# Nanobody substitutions at the surface of PilT

Target, the twitching motility protein PilT from Eubacteriales (possibly a single domain of it): MIQVIYGKKGSGKTKKILDLANTLAAQVKGNTVFIDDDQRYMYDLKYQVRFVNAGEYNIEDPKMFLGFLIGMMAKDFDLELLFVDGFLRIVNAQLKDLADFFAQLSKASEQHNVRVIMSVSGSEEDRPAFLDEYLLKD

Starting nanobody (VHH, 117 residues): QVQLAESGGGLVQPGGSLRLSCSASGGSFELYLMGWYRQAPGKQRELVASIFGFKRENTNYADSVKGRFTISRDNVEKRVYLEMNNLKPEDTAVYYCNAKLLDDNYWGQGTQVTVSS

In silico complex, binder last:
């Protein structure tokens, strides 16, 4: 299952996803991974959360990132929580073109029983309809 | 916003069994730490059991109910259950379903469980 925190830059998405990562990681028995392209956020995470700097892996497009994420799920049977901040920067793509990415990631996350929580920057005006099914509900 | 509704309470003899059910609506149910609390007359509300997790469920129980009560959840049906076995008079209380996530803390209306001869 995928859940998306959507909002404009500066709307508090990074704080929210960090808070969720720290809170939920303390509650699960399995492993928690937090992916970002900004190393500085590693210092905001509790020791239970494994930080991965996506900038280190030369990810150029959504297909590469999809393979990267599925590879982590397939390798680590104990992976339970996967957090992604900086998603659009990492994949270097427009959100409107990513319906298939989300569909494939959703399928993989269900197959591996991994919960994926992602922050995605954008305005309400630009939010594609396909994203509605993934939005984190308050 | 999460709405919670309990059911399954009632009157039962000592040594008997009951199964409580809590239905949830709204919010992202799967992310919530779900729990059962109870409150006897004149006492503070206390944790009975809690459950979280997606791949491996992580459960916690009050010492007074370990081995007798079992918490479980169904994320598809958005339900939480408390199976109560070998009930004792001291288990008599109003039982509340609870859902917690960050600053969110939601409660049901409660269901009465009475254990008496």
């Amino acid at each position: 299952m995928i859940q998306v925190i959507y909002g404009k830059k500066g709307s508090g998405k990074t704080k929210k996803i960090l808070d969720l990562a720290n809170t939920l990681a303390a509650q699960v028995k399995g492993n928690t991974v937090f992916i970002d392209d900004d190393q500085r956020y590693m210092y905001d995470l509790k020791y239970q959360v494994r930080f991965v700097n996506a900038g280190e892996y030369n990810i150029e497009d959504p297909k590469m990132f999809l393979g990267f994420l599925i590879g982590m799920m397939a390798k680590d049977f104990d992976l339970e929580l996967l957090f992604v901040d900086g998603f659009l920067r990492i994949v270097n793509a427009q959100l409107k073109d990513l319906a298939d990415f989300f569909a494939q990631l959703s399928k993989a996350s269900e197959q591996h029983n991994v919960r994926v929580i992602m922050s995605v920057s954008g305005s309400e005006e630009d939010r594609p309809a396909f994203l509605d099914e993934y939005l984190l509900k308050d | 916003q999460v709405q919670l509704a309990e059911s399954g309470g009632g009157l039962v003899q000592p040594g008997g069994s009951l199964r409580l059910s809590c239905s949830a609506s709204g919010g992202s149910f799967e992310l919530y730490l779900m729990g059962w609390y109870r409150q006897a007359p004149g006492k503070q509300r206390e944790l009975v059991a809690s459950i979280f997790g997606f791949k491996r469920e992580n459960t916690n129980y009050a010492d007074s109910v370990k081995g007798r009560f079992t918490i479980s959840r169904d994320n598809v049906e958005k339900r939480v259950y408390l199976e109560m076995n070998n009930l004792k008079p001291e288990d008599t209380a109003v039982y509340y379903c609870n859902a917690k996530l960050l600053d969110d803390n939601y409660w049901g209306q409660g269901t009465q469980v009475t254990v008496s001869s």

Residues are numbered sequentially along each chain, not by an antibody scheme. The site includes a target helix bearing Asp19, Leu20, Thr23, Leu24 and Gln27, which meets binder Phe52 in CDR2 and Leu101 and Leu102 in CDR3. Other CDR2 residues reach the target loops around Lys29, Asp78 and Asn113. CDR1 lies against target strand residues Met1, Gln3 and Arg115 and the target's C-terminal end.

All structures, and whether each change helps or hinders binding, are computed predictions with no experimental confirmation. Each candidate is built on and compared with the template, the best design up to that point.

## 1. p.Leu101Tyr

Tyrosine at this CDR3 position is predicted to be very damaging. In the template, binder Leu101 makes a hydrophobic contact with Leu20 on the target helix. The candidate cannot be placed reliably on the target, so its contacts are unknown, but a larger ring with a polar tip may fit poorly here. Leucine stays.

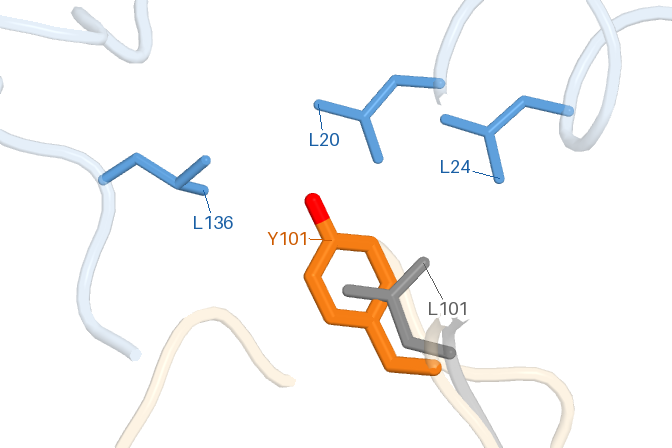
The p.Leu101Tyr candidate is laid onto the template's pose, with the old side chain gray, the new one orange and target Leu20, Leu24 and Leu136 blue. These views use one predicted model apiece and draw its polar contacts as dashes; the discussion ignores those that don't recur across predictions.

## 2. p.Leu101Val

With valine at the same position, predicted binding is far weaker, and the template is unchanged. No dependable complex emerges. Valine is hydrophobic but shorter than leucine and branched closer to the backbone, so it may fall short of target Leu20. Together with tyrosine, it suggests that shape matters here as well as hydrophobicity.

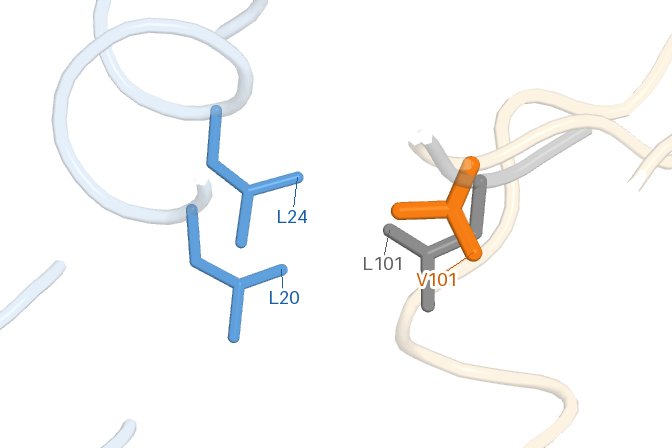
The p.Leu101Val substitution is shown beside target Leu20 and Leu24.

## 3. p.Leu33Pro

Proline at this CDR1 position is predicted to be helpful, and the candidate becomes the template. Binder Leu33 only grazes target Gln27, whereas Pro33 rests against both Leu24 and Gln27 of the target. Binder Leu101 also gains contact with target Leu24. In this sequence, the compact ring may let CDR1 and CDR3 settle closer to the helix.

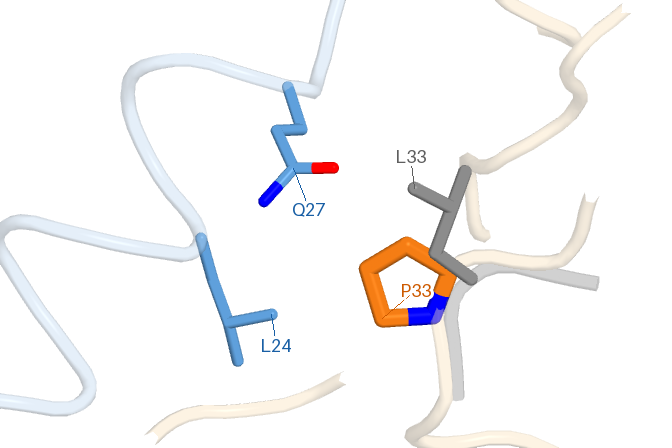
Target Leu24 and Gln27 are drawn with p.Leu33Pro.

## 4. p.Phe52Arg

Arginine in place of this CDR2 phenylalanine is predicted to be harmful and is not kept. The binder's ring covers target Leu24, Gln27 and Val28, of which arginine retains only Gln27. Binder Phe54 picks up target Leu24 and Val28, but Pro33 loses target Leu24 and Lys55 no longer lies against target Leu79. A charged side chain is probably a poor cover for this largely nonpolar patch.

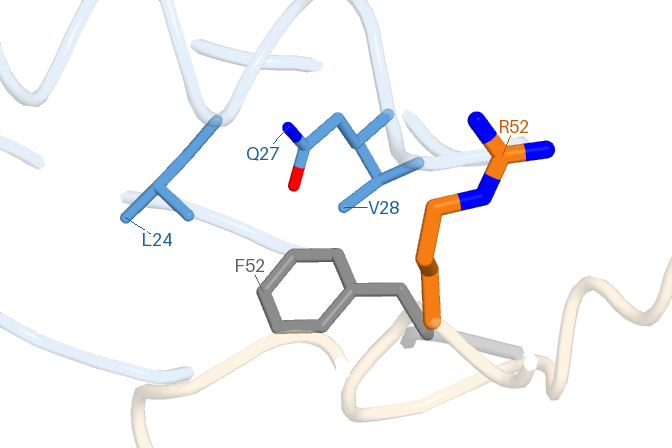
The p.Phe52Arg substitution appears with target Leu24, Gln27 and Val28.

## 5. p.Leu102Phe

By the model, a candidate with phenylalanine at this CDR3 position is much less likely to bind. Binder Leu102 lies along the helix against target Asp19, Leu20 and Thr23, while the variant has no trustworthy placement. The broad, rigid ring may be unable to follow that surface as leucine does. The template keeps Leu102.

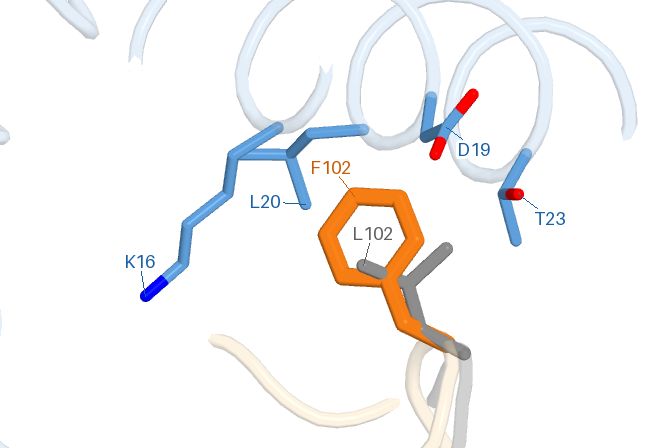
Target Lys16, Asp19, Leu20 and Thr23 are shown around p.Leu102Phe.

## 6. p.Pro33Phe

Replacing the CDR1 proline with phenylalanine is predicted to be strongly harmful, so Pro33 remains. Proline sits against target Leu24 and Gln27, but with phenylalanine the binding geometry is uncertain. Since both leucine and proline are accommodated, the aromatic ring plausibly exceeds the room beside the helix.

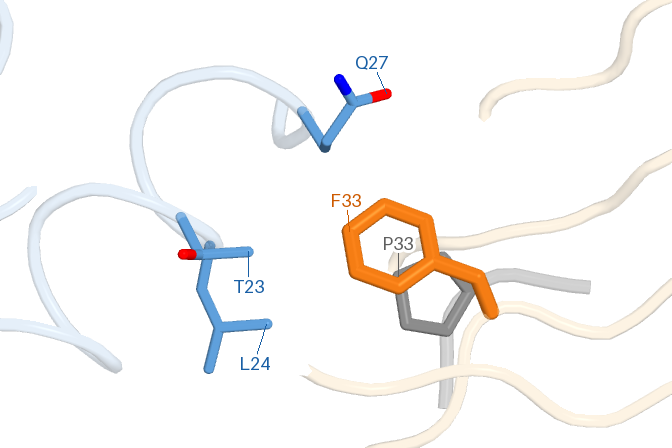
The p.Pro33Phe substitution is drawn with target Thr23, Leu24 and Gln27.

## 7. p.Asn58Leu

Predicted binding is weaker with leucine at this CDR2 position, and the template stands. Binder Asn58 hydrogen-bonds to the backbone of target Gln27 and touches target Lys29. Leucine touches both residues, but its side chain cannot form the bond. That loss probably outweighs the new packing and a backbone hydrogen bond gained between binder Gln1 and target Asp138.

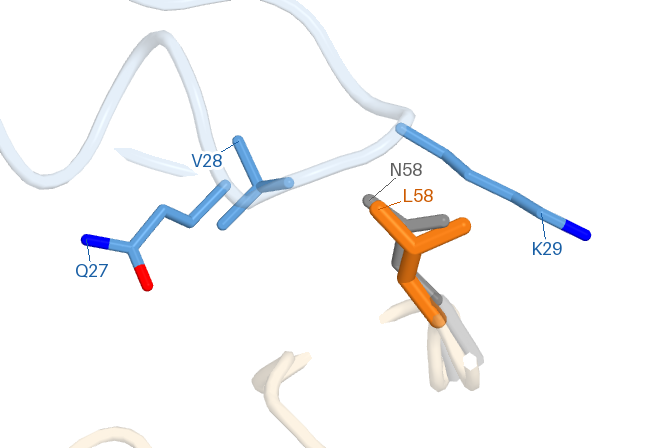
Target Gln27, Val28 and Lys29 accompany p.Asn58Leu.

## 8. p.Arg56Asn

Exchanging this CDR2 arginine for asparagine is predicted to be damaging. Contact with target Lys29 survives, but the shorter, neutral side chain loses the salt bridge to target Asp78, the likely cause. Gains between binder Gln1 and target Asp138, and between binder Leu31 and target Leu24, apparently do not compensate. Arg56 is retained.

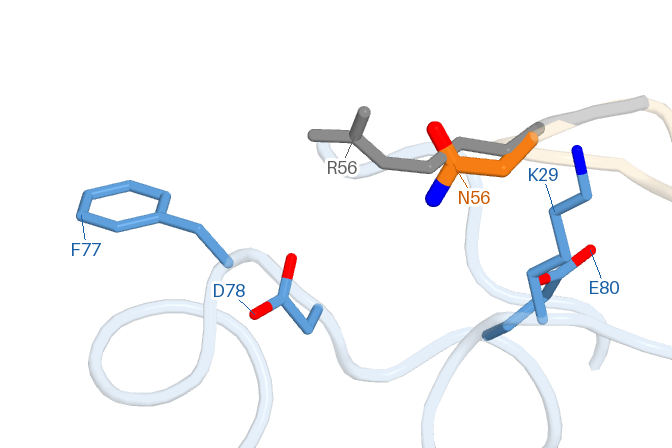
The p.Arg56Asn substitution is shown with target Lys29, Phe77, Asp78 and Glu80.

## 9. p.Phe52Leu + p.Asn58Leu

Two leucines in CDR2 make predicted binding much weaker, and neither is carried forward. The template's Phe52 covers target Leu24, Gln27 and Val28, and its Asn58 bonds to the target backbone. The candidate yields no reliable structure for comparison. Because p.Asn58Leu alone is less harmful in the predictions, losing the ring probably adds to the damage, although p.Phe52Leu is not tested by itself.

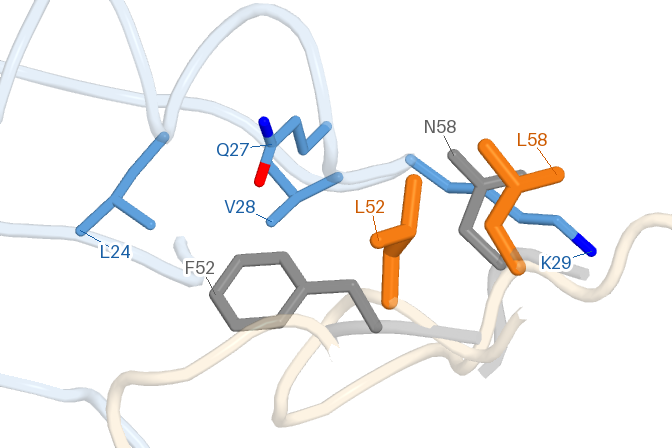
The pair p.Phe52Leu + p.Asn58Leu appears with target Leu24, Gln27, Val28 and Lys29.

## 10. p.Phe54Leu + p.Asn58Gln

This CDR2 pair is predicted to be severely damaging, leaving the template as it is. Binder Phe54 lies against target Glu80, Leu81 and Arg115, and its backbone hydrogen-bonds to that glutamate. The candidate's position on the target is unresolved. Leucine may fill the space less well, or the longer glutamine may misplace the bond to target Gln27, but the two effects cannot be separated.

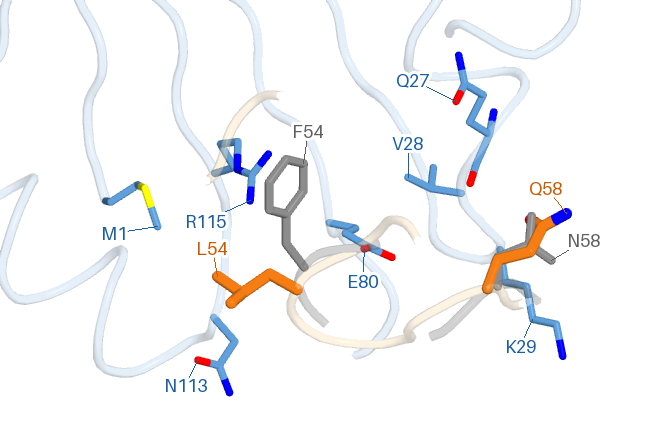
Target Met1, Gln27, Val28, Lys29, Glu80, Asn113 and Arg115 are drawn with p.Phe54Leu + p.Asn58Gln.

## 11. p.Leu31Arg

Arginine at this CDR1 position leaves the nanobody far less likely to bind, by the model. Binder Leu31 nestles against target Gln3 and Leu136, and no convincing arrangement is found once it is replaced. A long cationic side chain may be hard to bury there, particularly with target Lys16 and Lys137 in the vicinity. Leu31 stays.

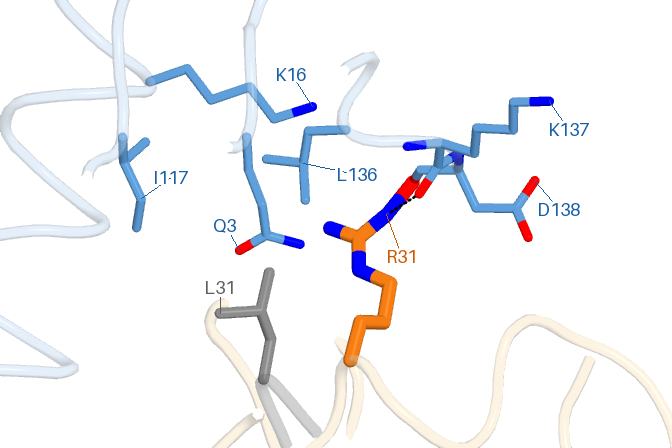
The p.Leu31Arg substitution is shown among target Gln3, Lys16, Ile117, Leu136, Lys137 and Asp138.

## 12. p.Ser28Val

Valine for this CDR1 serine is predicted to be tolerated, with about no change, and the template keeps serine. Binder Ser28 hydrogen-bonds to the backbone of target Lys137. Valine makes no persistent contact, while binder Leu31 gains one with target Leu24. Either the serine's bond contributes little or the new packing offsets its loss.

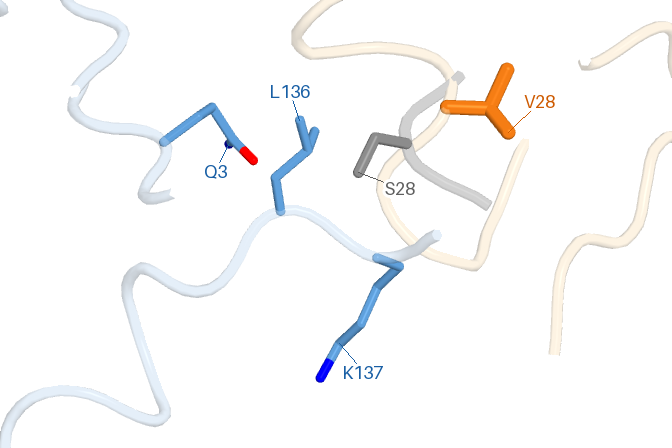
Target Gln3, Leu136 and Lys137 are shown near p.Ser28Val.

## 13. p.Ser28Asp + p.Glu30Asp

Two aspartates in CDR1 are predicted to be advantageous, and both enter the template. Binder Asp28 keeps a hydrogen bond to the backbone of target Lys137 and also presses against that residue. Binder Glu30 forms a salt bridge with target Arg115 in the starting design, but in the Pro33 template it only touches target Met1. Asp30 trades that contact for the salt bridge.

Short acidic side chains plausibly suit this basic edge of the site. Neither substitution is isolated, so the credit belongs to the pair.

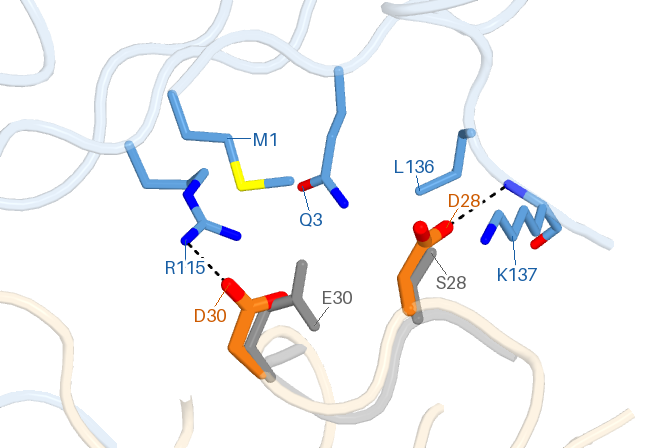
The pair p.Ser28Asp + p.Glu30Asp is drawn with target Met1, Gln3, Arg115, Leu136 and Lys137.

## 14. p.Leu101Pro

Proline in place of this CDR3 leucine is predicted to be very harmful and is not adopted. In the current template, binder Leu101 touches target Leu20 and Leu24, whereas the proline variant cannot be positioned with any certainty. Proline has less reach and restricts the backbone, so it may share valine's presumed shortfall while also distorting the loop.

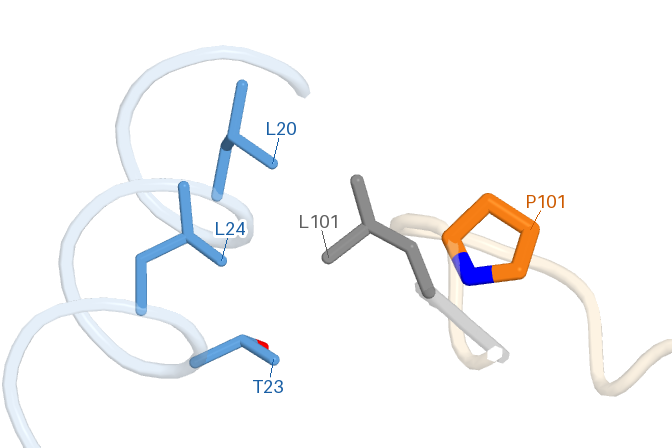
Target Leu20, Thr23 and Leu24 appear with p.Leu101Pro.

## 15. p.Lys55Arg

With arginine for this CDR2 lysine, predicted binding is far weaker, and Lys55 stays. Both side chains hydrogen-bond to the backbone of target Phe77, Leu79 and His112, and both touch target Glu80 and Asn113. Arginine loses the packing against target Leu79, while binder Arg56 regains its salt bridge to target Asp78 and binder Asn58 adds contact with target Gln27.

These contacts do not explain so large a drop. One possibility is that lysine's compact ammonium group fits the cluster of backbone carbonyls better than a broad guanidinium group.

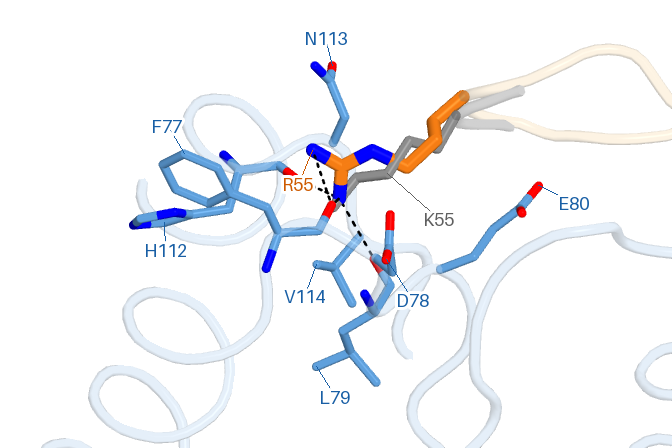
The p.Lys55Arg substitution is shown with target Phe77, Asp78, Leu79, Glu80, His112, Asn113 and Val114.

## 16. p.Pro33Leu

Restoring leucine at this CDR1 position makes predicted binding stronger, and the candidate becomes the template. Binder Leu33 rests against target Gln27, although positions 33 and 101 both lose contact with target Leu24. Binder Asp28 gains contact with target Leu136.

The preference is the reverse of that in candidate 3, and the two backgrounds differ only by Asp28 and Asp30. Leucine may allow the aspartate-bearing loop to sit better against the target's C-terminal end, though the contacts alone do not settle this.

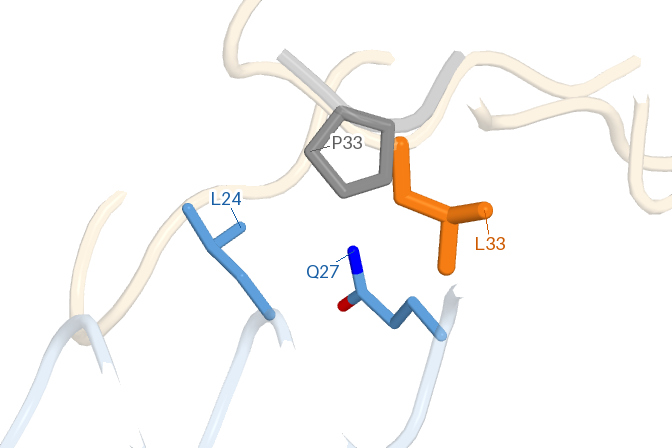
Target Leu24 and Gln27 are drawn with p.Pro33Leu.

## The resulting design

The best design overall is candidate 16: QVQLAESGGGLVQPGGSLRLSCSASGGDFDLYLMGWYRQAPGKQRELVASIFGFKRENTNYADSVKGRFTISRDNVEKRVYLEMNNLKPEDTAVYYCNAKLLDDNYWGQGTQVTVSS

Because position 33 has returned to leucine, it differs from the start only by p.Ser28Asp + p.Glu30Asp. Its predicted binding is far stronger than that of the starting nanobody, and its interface is modelled with confidence.

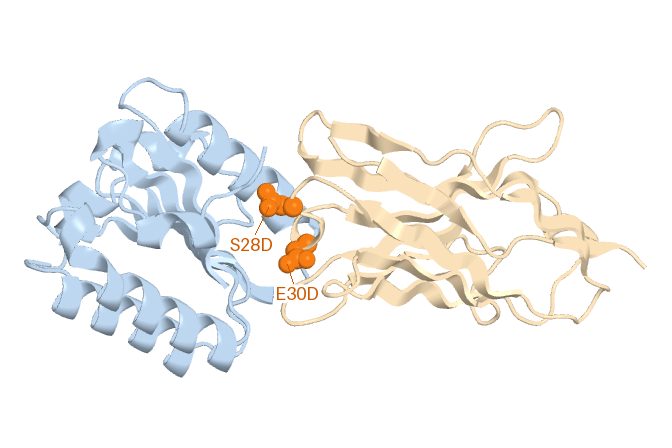
The whole final complex is shown with the target pale blue, the binder pale orange and the side chains that differ from the start as orange spheres.

## What this target wants from a binder

Along the target helix, the predictions favor hydrophobic side chains of a particular shape: binder Leu101 and Leu102 around target Leu20, and binder Phe52 over target Leu24 and Val28. Elsewhere they favor keeping binder Leu31 against target Gln3. Binder Phe54 also appears worth keeping, although it is replaced only as part of a pair.

At the target loops, the favored contacts are polar. Binder Lys55 bonds to the target backbone, Arg56 pairs with target Asp78, and Asn58 reaches the backbone of target Gln27 at the helix end. In CDR1, aspartates at 28 and 30 are favored together, facing target Lys137 and Arg115. Binder position 33 accepts leucine or proline, with leucine preferred once the aspartates are present, so an early gain is worth retesting after its neighbors change.

The predictions disfavor aromatic rings at binder positions 33, 101 and 102, valine or proline at 101, arginine at 31 or 52, and loss of the polar interactions at 56 and 58. They also disfavor arginine at 55, where preserving the charge is not enough to preserve predicted binding.